Scientist: How does a small helical protein grip a surface of exposed hydrophobic side chains bordered by arginines? It has to cover the greasy parts without burying a charge that has no partner. The site belongs to a DUF1997 domain-containing protein from Cyanophyceae.

The target sequence is: MVRFTACQAVTISVPEQPLPIETYLSEPQRLVTALVDKTQVEVLGPNLFRLKIRPLKFVGLTIQPVCDIEIWLEEQTVRLRSNQCHIEGYESFNQKFSMDMQGYLVSQSTSTGKKLRGQANLRVSVDLPSVATLMPRPILVRTGNGLLNSILITLKQRLMRQLITDYCNWATADVTSQSPGSPKHSFS

The starting minibinder is: NKKEKKKIKKLQKKFKKHWEKIEKLLQKFFKLIEEGEEENEEEMEEIEEELEEIFREMLEILRENGMGDGEAFKIFMYRILMMLKMIMKALNKN

The predicted pose of the binder on its target:
């Protein structure tokens, strides 16, 4: 049994908008669509989402990573944890594998404006086949931790880019949809 | 058993240089993925090719040392490499 771990933190500057980001983040699905492509998401409930990575073909097997994610709101903090993770089409690996991911995202007002702060922790335990003993333990651990860090960094980068874009679109779209016949843009 | 452990230690010693090179290549690979830039695709492919060559060399050494299940090592290493590539590409969609 070998354990790998990773942790990543994020700070995102929030632009001023007519509607607060806290209201935007009160719907958990909005966070999911900022982290991954919506075609990879199955909604199982208001706070439960199934992420399905595109099927991978490997040496005559078709495998598909699947992870169930719970996302909920505690006061003004959005929290996330993995519920169940497995690889469809590779059952023998699932018996030797476990994953735990936890994270949060919270708004914070500062002297220079509003920011989102967050952190995610990823832990993977795996019982590797005997051929893996050919790899020196320090190299194995560093490589596994490096992989988990790269996954979290990739997700962080998507969050930083996509969440703010989506929020700004949402905040302005709602305002413009409630605009009946105002004298607005008549000047040139 | 002790005979199996002695064989593994011998192979670990033979593979020391290979594992060091693999670690350096994988560290580079992870950094290129973290940048998330499409312009890194060529460099990532070069690293994948270097890794595959190292795996082939290690497979030959296993065969030369009576490890008749070199196929098991090949499947294990290629499964890891392909899984890493596919997961990171799925997460880092252009």
């Amino acid at each position: 049994m070998v354990r790998f771990t990773a942790c990543q933190a994020v700070t995102i500057s929030v632009p001023e908008q007519p509607l607060p980001i806290e209201t935007y983040l009160s719907e958990p699905q909005r966070l999911v669509t900022a982290l991954v492509d919506k075609t990879q998401v199955e909604v199982l409930g208001p706070n439960l989402f199934r992420l399905k990575i595109r099927p991978l073909k490997f040496v005559g097997l078709t495998i598909q990573p699947v992870c169930d994610i719970e996302i909920w709101l505690e006061e003004q903090t959005v929290r996330l944890r993995s519920n169940q993770c497995h690889i469809e089409g590779y059952e023998s690996f699932n018996q030797k594998f476990s994953m735990d991911m936890q994270g949060y995202l919270v708004s914070q007002s500062t002297s220079t404006g509003k920011k989102l702060r967050g952190q995610a922790n990823l832990r993977v335990s795996v019982d590797l086949p005997s051929v893996a003993t050919l790899m020196p333990r320090p190299i194995l651990v560093r490589t596994g931790n490096g992989l988990l860090n790269s996954i979290l960094i990739t997700l962080k980068q998507r969050l930083m880019r996509q969440l703010i874009t989506d929020y700004c679109n949402w905040a302005t779209a709602d305002v413009t949809s409630q605009s009946p016949g105002s004298p607005k843009h008549s000047f040139s | 058993n002790k005979k199996e452990k002695k064989k593994i230690k011998k192979l670990q010693k033979k593979f020391k240089k290979h594992w060091e090179k693999i670690e350096k290549l994988l560290q580079k690979f992870f950094k290129l993925i973290e940048e998330g830039e499409e312009e890194n695709e060529e460099e990532m492919e070069e690293i994948e090719e270097e890794l595959e060559e190292i795996f082939r060399e290690m497979l030959e050494i296993l065969r030369e040392n009576g490890m008749g299940d070199g196929e098991a090592f090949k499947i294990f290493m290629y499964r890891i490499l392909m899984m890493l590539k596919m997961i990171m590409k799925a997460l880092n969609k252009n």

Colleague: Every structure and outcome here is a computational prediction, and none comes from an assay. At the start, the binder's first helix runs from the target's Leu134 to its Ile153, while the third reaches across to the target's Leu56 and Phe58.

Scientist: The first round combines W19M and E34G in the first helix with M83W in the third. What happens?

Colleague: The variant is much less likely to bind, by the model. Binder Trp19 lay against target Leu134, Met135 and Pro136, and Glu34 hydrogen-bonded to target Ser150 and Gln157, while Met83 only grazed the target. No reliable pose emerges, so the lost ring, the flexible glycine and the added bulk all remain suspects.

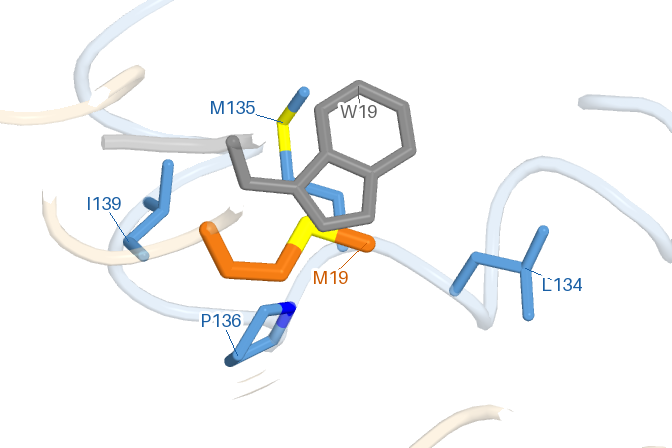
W19M near target Leu134, Met135, Pro136 and Ile139, with the old side chain gray, the new one orange and target residues blue. Here and below, any dashes link polar atoms that lie close in one sampled model; the text goes by what most predictions agree on, which may be fewer bonds.

Scientist: What about M82E, in the third helix?

Colleague: By the model, it is more likely to bind, and it becomes the working design. Methionine touched target Phe58, and glutamate touches Val59 as well. Perhaps its methylenes pack while its charge stays in water, though no new salt bridge explains the gain.

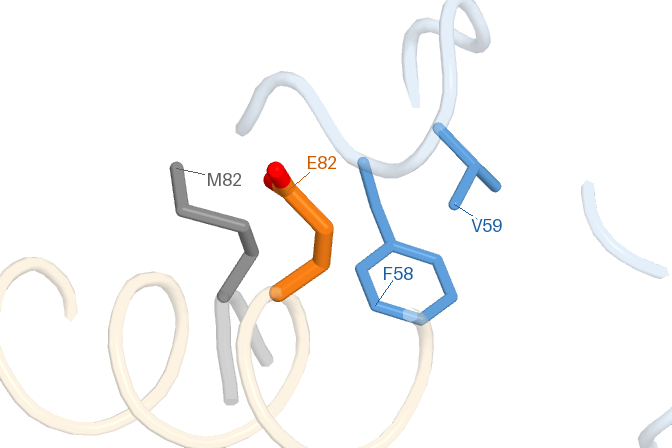
M82E beside target Phe58 and Val59.

Scientist: And W19F together with L62W, in the second helix?

Colleague: The model finds binding more likely, so both carry forward. Binder Phe19 keeps tryptophan's packing but cannot make its hydrogen bond to the backbone of target Leu134. Trp62 covers target Val131 as well as Leu134, plausibly burying more hydrophobic surface. The pose shifts, with binder Ile33 reaching target Ser150 and Glu34 leaving it. Neither mutation can take the credit alone.

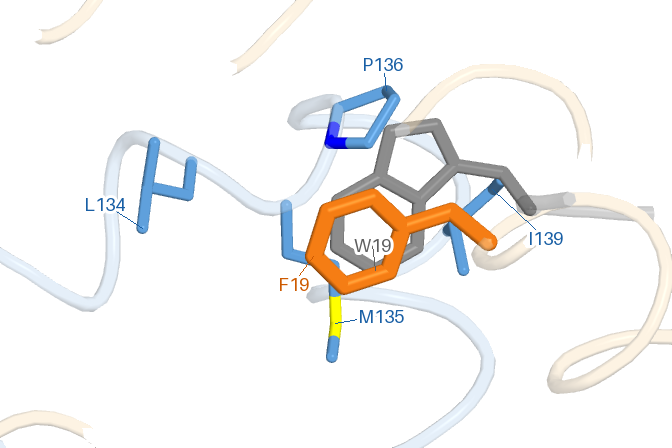
W19F with target Leu134, Met135, Pro136 and Ile139.

Scientist: How do Q12M and L26I fare in the first helix?

Colleague: Binding becomes far less likely in the model, which offers no dependable pose. Binder Gln12 hydrogen-bonded to the backbone of target Thr133, a role methionine cannot fill. Leu26 rested on target Thr143, where a beta-branched isoleucine may fit differently. Either could be responsible.

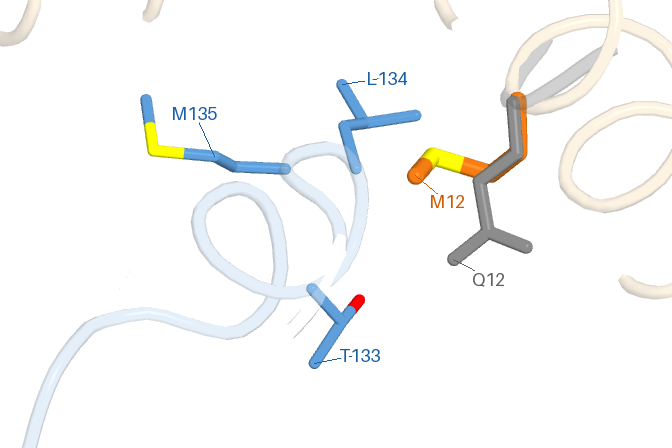
Q12M laid onto the earlier design's pose, near target Thr133, Leu134 and Met135.

Scientist: Suppose the mutation is Q12R, alone.

Colleague: The predicted chance of binding is about the same, and Gln12 stays. Arginine keeps the bond to target Thr133 but loses the packing on Leu134. That suggests a hydrogen-bond donor is useful here, although methionine is never seen by itself.

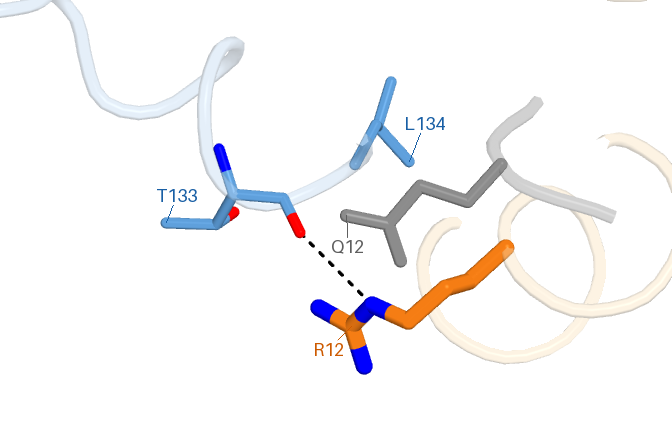
Q12R next to target Thr133 and Leu134.

Scientist: What does E34Y do, near the end of that helix?

Colleague: It is about as likely to bind, by the model, and isn't kept. Glutamate only skimmed the target by now, whereas tyrosine lies on target Ser150 and Ile153. But the pose moves and binder Ile33 loses those same residues, so the ring may simply take over its neighbor's job.

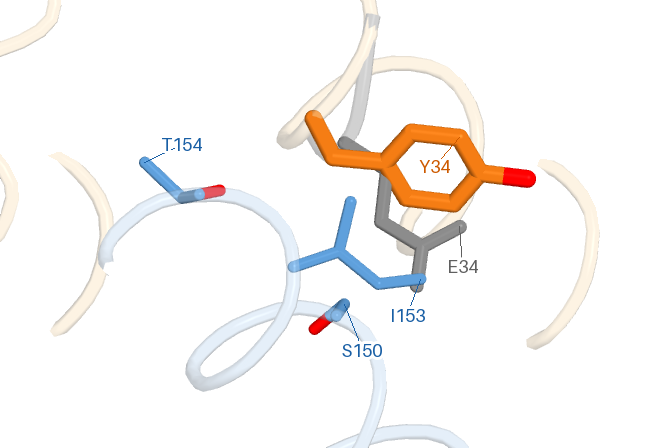
E34Y with target Ser150, Ile153 and Thr154, the old binder laid onto the new pose.

Scientist: Take E23A in the first helix with I75T in the third.

Colleague: The model sees little difference in the odds of binding, and the working design stands. Binder Ala23 still touches target Ile139 but gives up glutamate's salt bridge to Arg142. Thr75 loses isoleucine's packing on target Phe58. Neither contact looks essential, though binder Lys89 also leaves target Arg54, and relief of that repulsion could mask a cost.

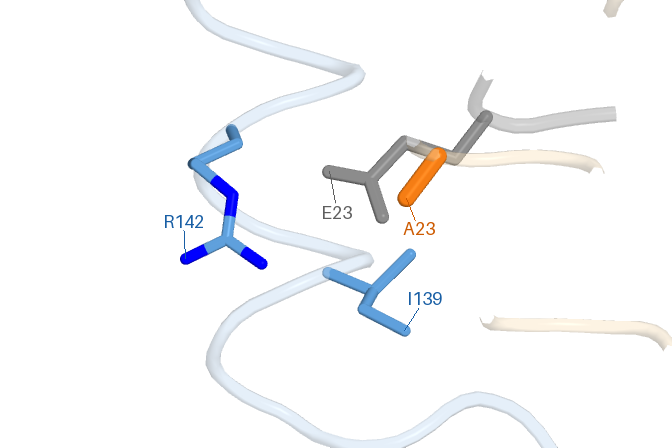
E23A facing target Ile139 and Arg142.

Scientist: And E23Q by itself?

Colleague: That one is much less likely to bind, according to the model. Glutamine also keeps target Ile139 and loses the bridge to Arg142, and the pose shifts. Since the alanine variant tolerated losing that bridge, the contacts don't explain the drop. Glu23 remains.

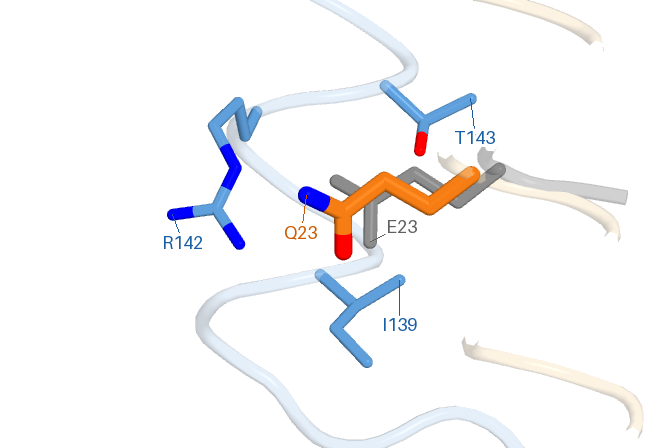
E23Q among target Ile139, Arg142 and Thr143.

Scientist: What comes of I33V in the first helix, plus E71R and A90E in the third?

Colleague: Together they make binding more likely in the model and enter the working design. Binder Val33 keeps isoleucine's packing on target Ser150 and Ile153. Arg71 has no lasting contact, where glutamate brushed target Val59. Glu90 rests on target Thr154 as alanine did, and binder Met86 gains target Ile151. An acid may suit the arginines nearby, but the mutations can't be separated.

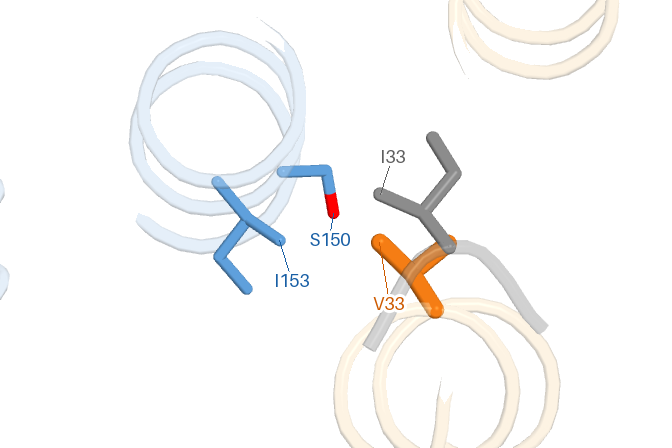
I33V against target Ser150 and Ile153.

Scientist: What about G36A, in the loop after the first helix?

Colleague: Its modelled likelihood of binding hardly moves, so glycine stays. Glycine made no lasting contact, and the added methyl only grazes target Gln157, probably too peripheral to matter.

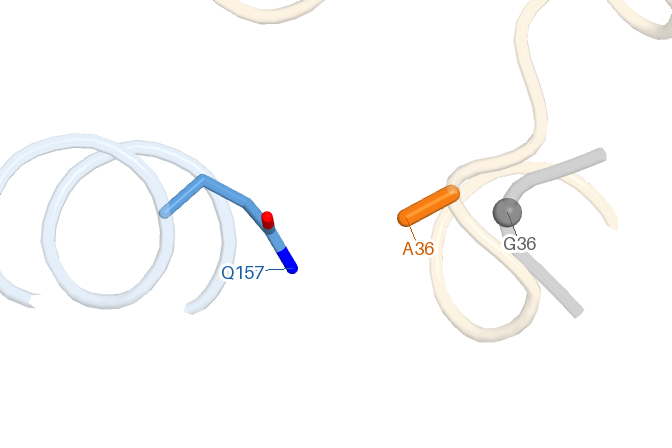
G36A near target Gln157.

Scientist: How about F19Q with M86P, in the third helix?

Colleague: The pair is far less likely to bind, by the model, and yields no trustworthy pose. Glutamine puts a polar amide where binder Phe19 covered target Leu134, Met135 and Pro136. Proline replaces the methionine that met target Ile151, and tends to break helices. Either change could do the damage.

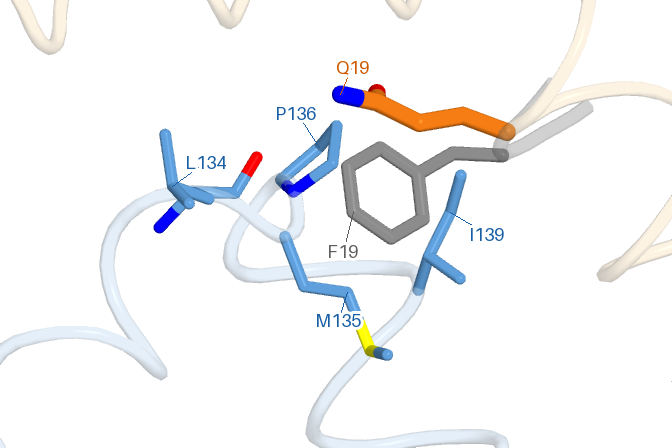
F19Q laid onto the earlier design's pose, by target Leu134, Met135, Pro136 and Ile139.

Scientist: What if F19W restores the original residue?

Colleague: Binding is predicted to be about equally likely, and Phe19 is retained. Tryptophan covers the same patch and regains the hydrogen bond to the backbone of target Leu134. I infer that the aromatic packing matters more than that bond.

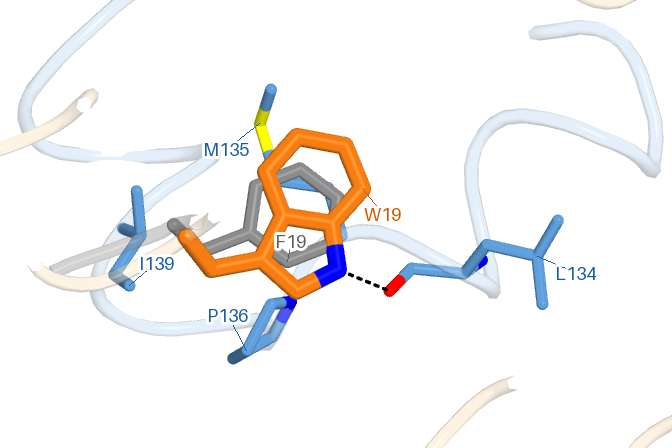
F19W over target Leu134, Met135, Pro136 and Ile139.

Scientist: Consider E34L, with F76Y and I80V in the third helix.

Colleague: The model's chance of binding falls sharply, and no pose is convincing. Binder Glu34 touched target Ile153, Phe76 sat on target Val131 and Ala132, and Ile80 brushed target Met135. Tyrosine might bury an unpaired hydroxyl, and valine might leave a gap, but this round isolates none of the mutations.

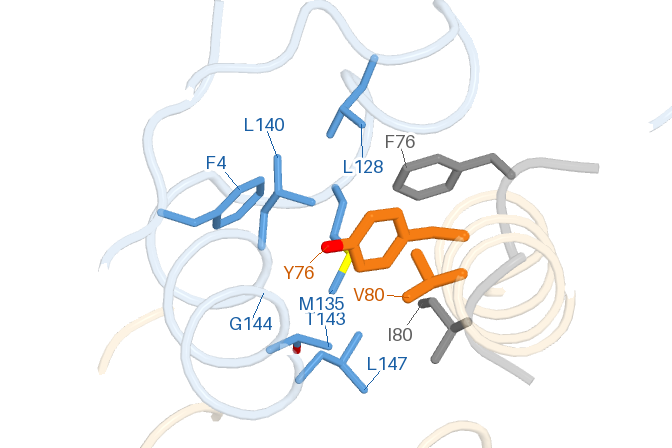
F76Y and I80V amid target residues including Leu128, Met135, Leu140 and Leu147.

Scientist: Does K89E, late in the third helix, change anything?

Colleague: It is about as likely to bind as before, by the model, and isn't adopted. Neither lysine nor glutamate holds a contact with the target, which probably explains why reversing the charge does so little.

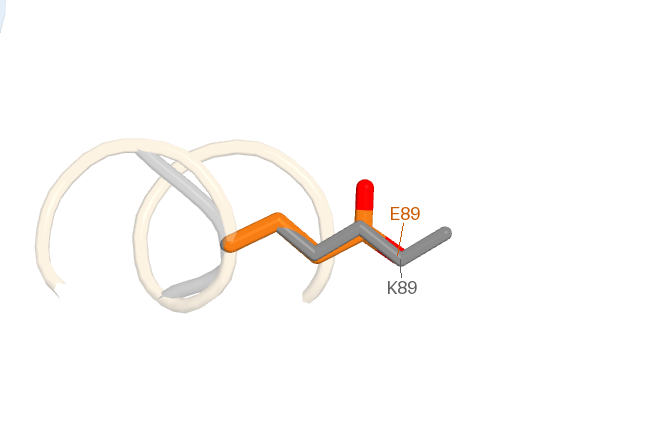
K89E, with no target residue close enough to be drawn.

Scientist: And R79L, in the middle of that helix?

Colleague: The model rates it more likely to bind, and it joins the working design. Arginine lay on target Phe58, while leucine packs on both Phe58 and Phe93. An uncharged side chain plausibly suits those rings because it costs less to remove from water. Nearby contacts rearrange too, with binder Lys74 gaining target Val59.

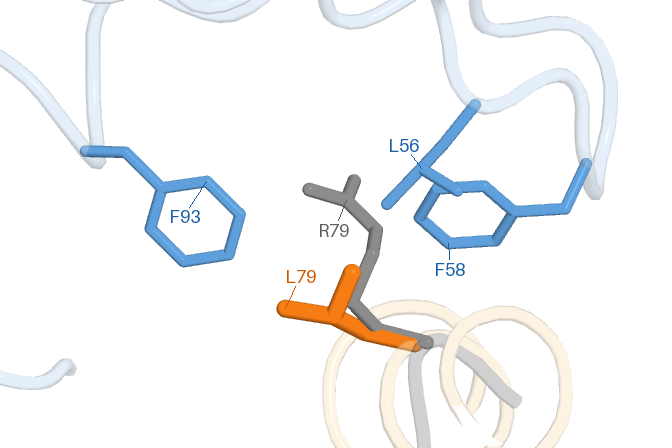
R79L with target Leu56, Phe58 and Phe93, the old binder laid onto the new pose.

Scientist: Which design is best overall?

Colleague: That one, carrying W19F, I33V, L62W, E71R, R79L, M82E and A90E. By the model it is far more likely to bind than the start, and its interface is confidently predicted.

Its sequence is: NKKEKKKIKKLQKKFKKHFEKIEKLLQKFFKLVEEGEEENEEEMEEIEEELEEIFREMLEIWRENGMGDGRAFKIFMYLILEMLKMIMKELNKN

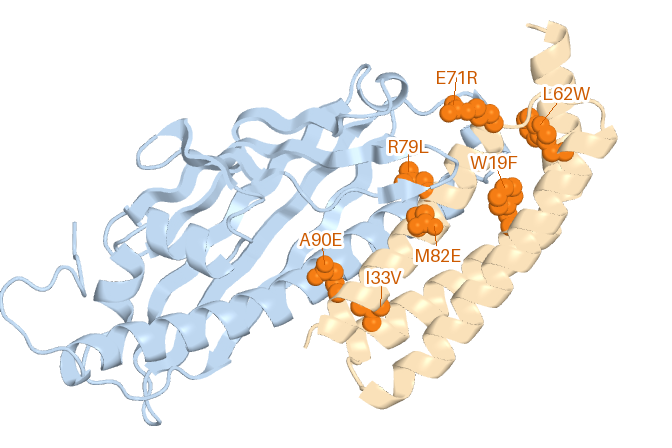
The whole final complex, with the target pale blue, the binder pale orange and side chains that differ from the start as orange spheres.

Scientist: So what does this target want from a binder?

Colleague: The predictions favor hydrophobic cover with polar edges. Around target Leu134, that means an aromatic at binder position 19, supported by Phe15, Trp62, Phe73 and Phe76, with a donor at 12 for the target's Thr133 backbone. Binder Leu26, Phe30, Val33, Met86 and Ile87 provide nonpolar packing along the target helix from Thr143 to Ile153.

At target Phe58, single mutations support leucine at binder position 79 and glutamate at 82. In the final model, binder Glu23 pairs with target Arg142, and Glu90 with target Arg54 and Arg158. Binder positions 36 and 89 seem to matter little.

The predictions argue against glutamine at 23. They also suggest caution with a nonaromatic residue at 19, losing the donor at 12, tyrosine at 76 or proline in the third helix, though each of those appears only alongside other mutations.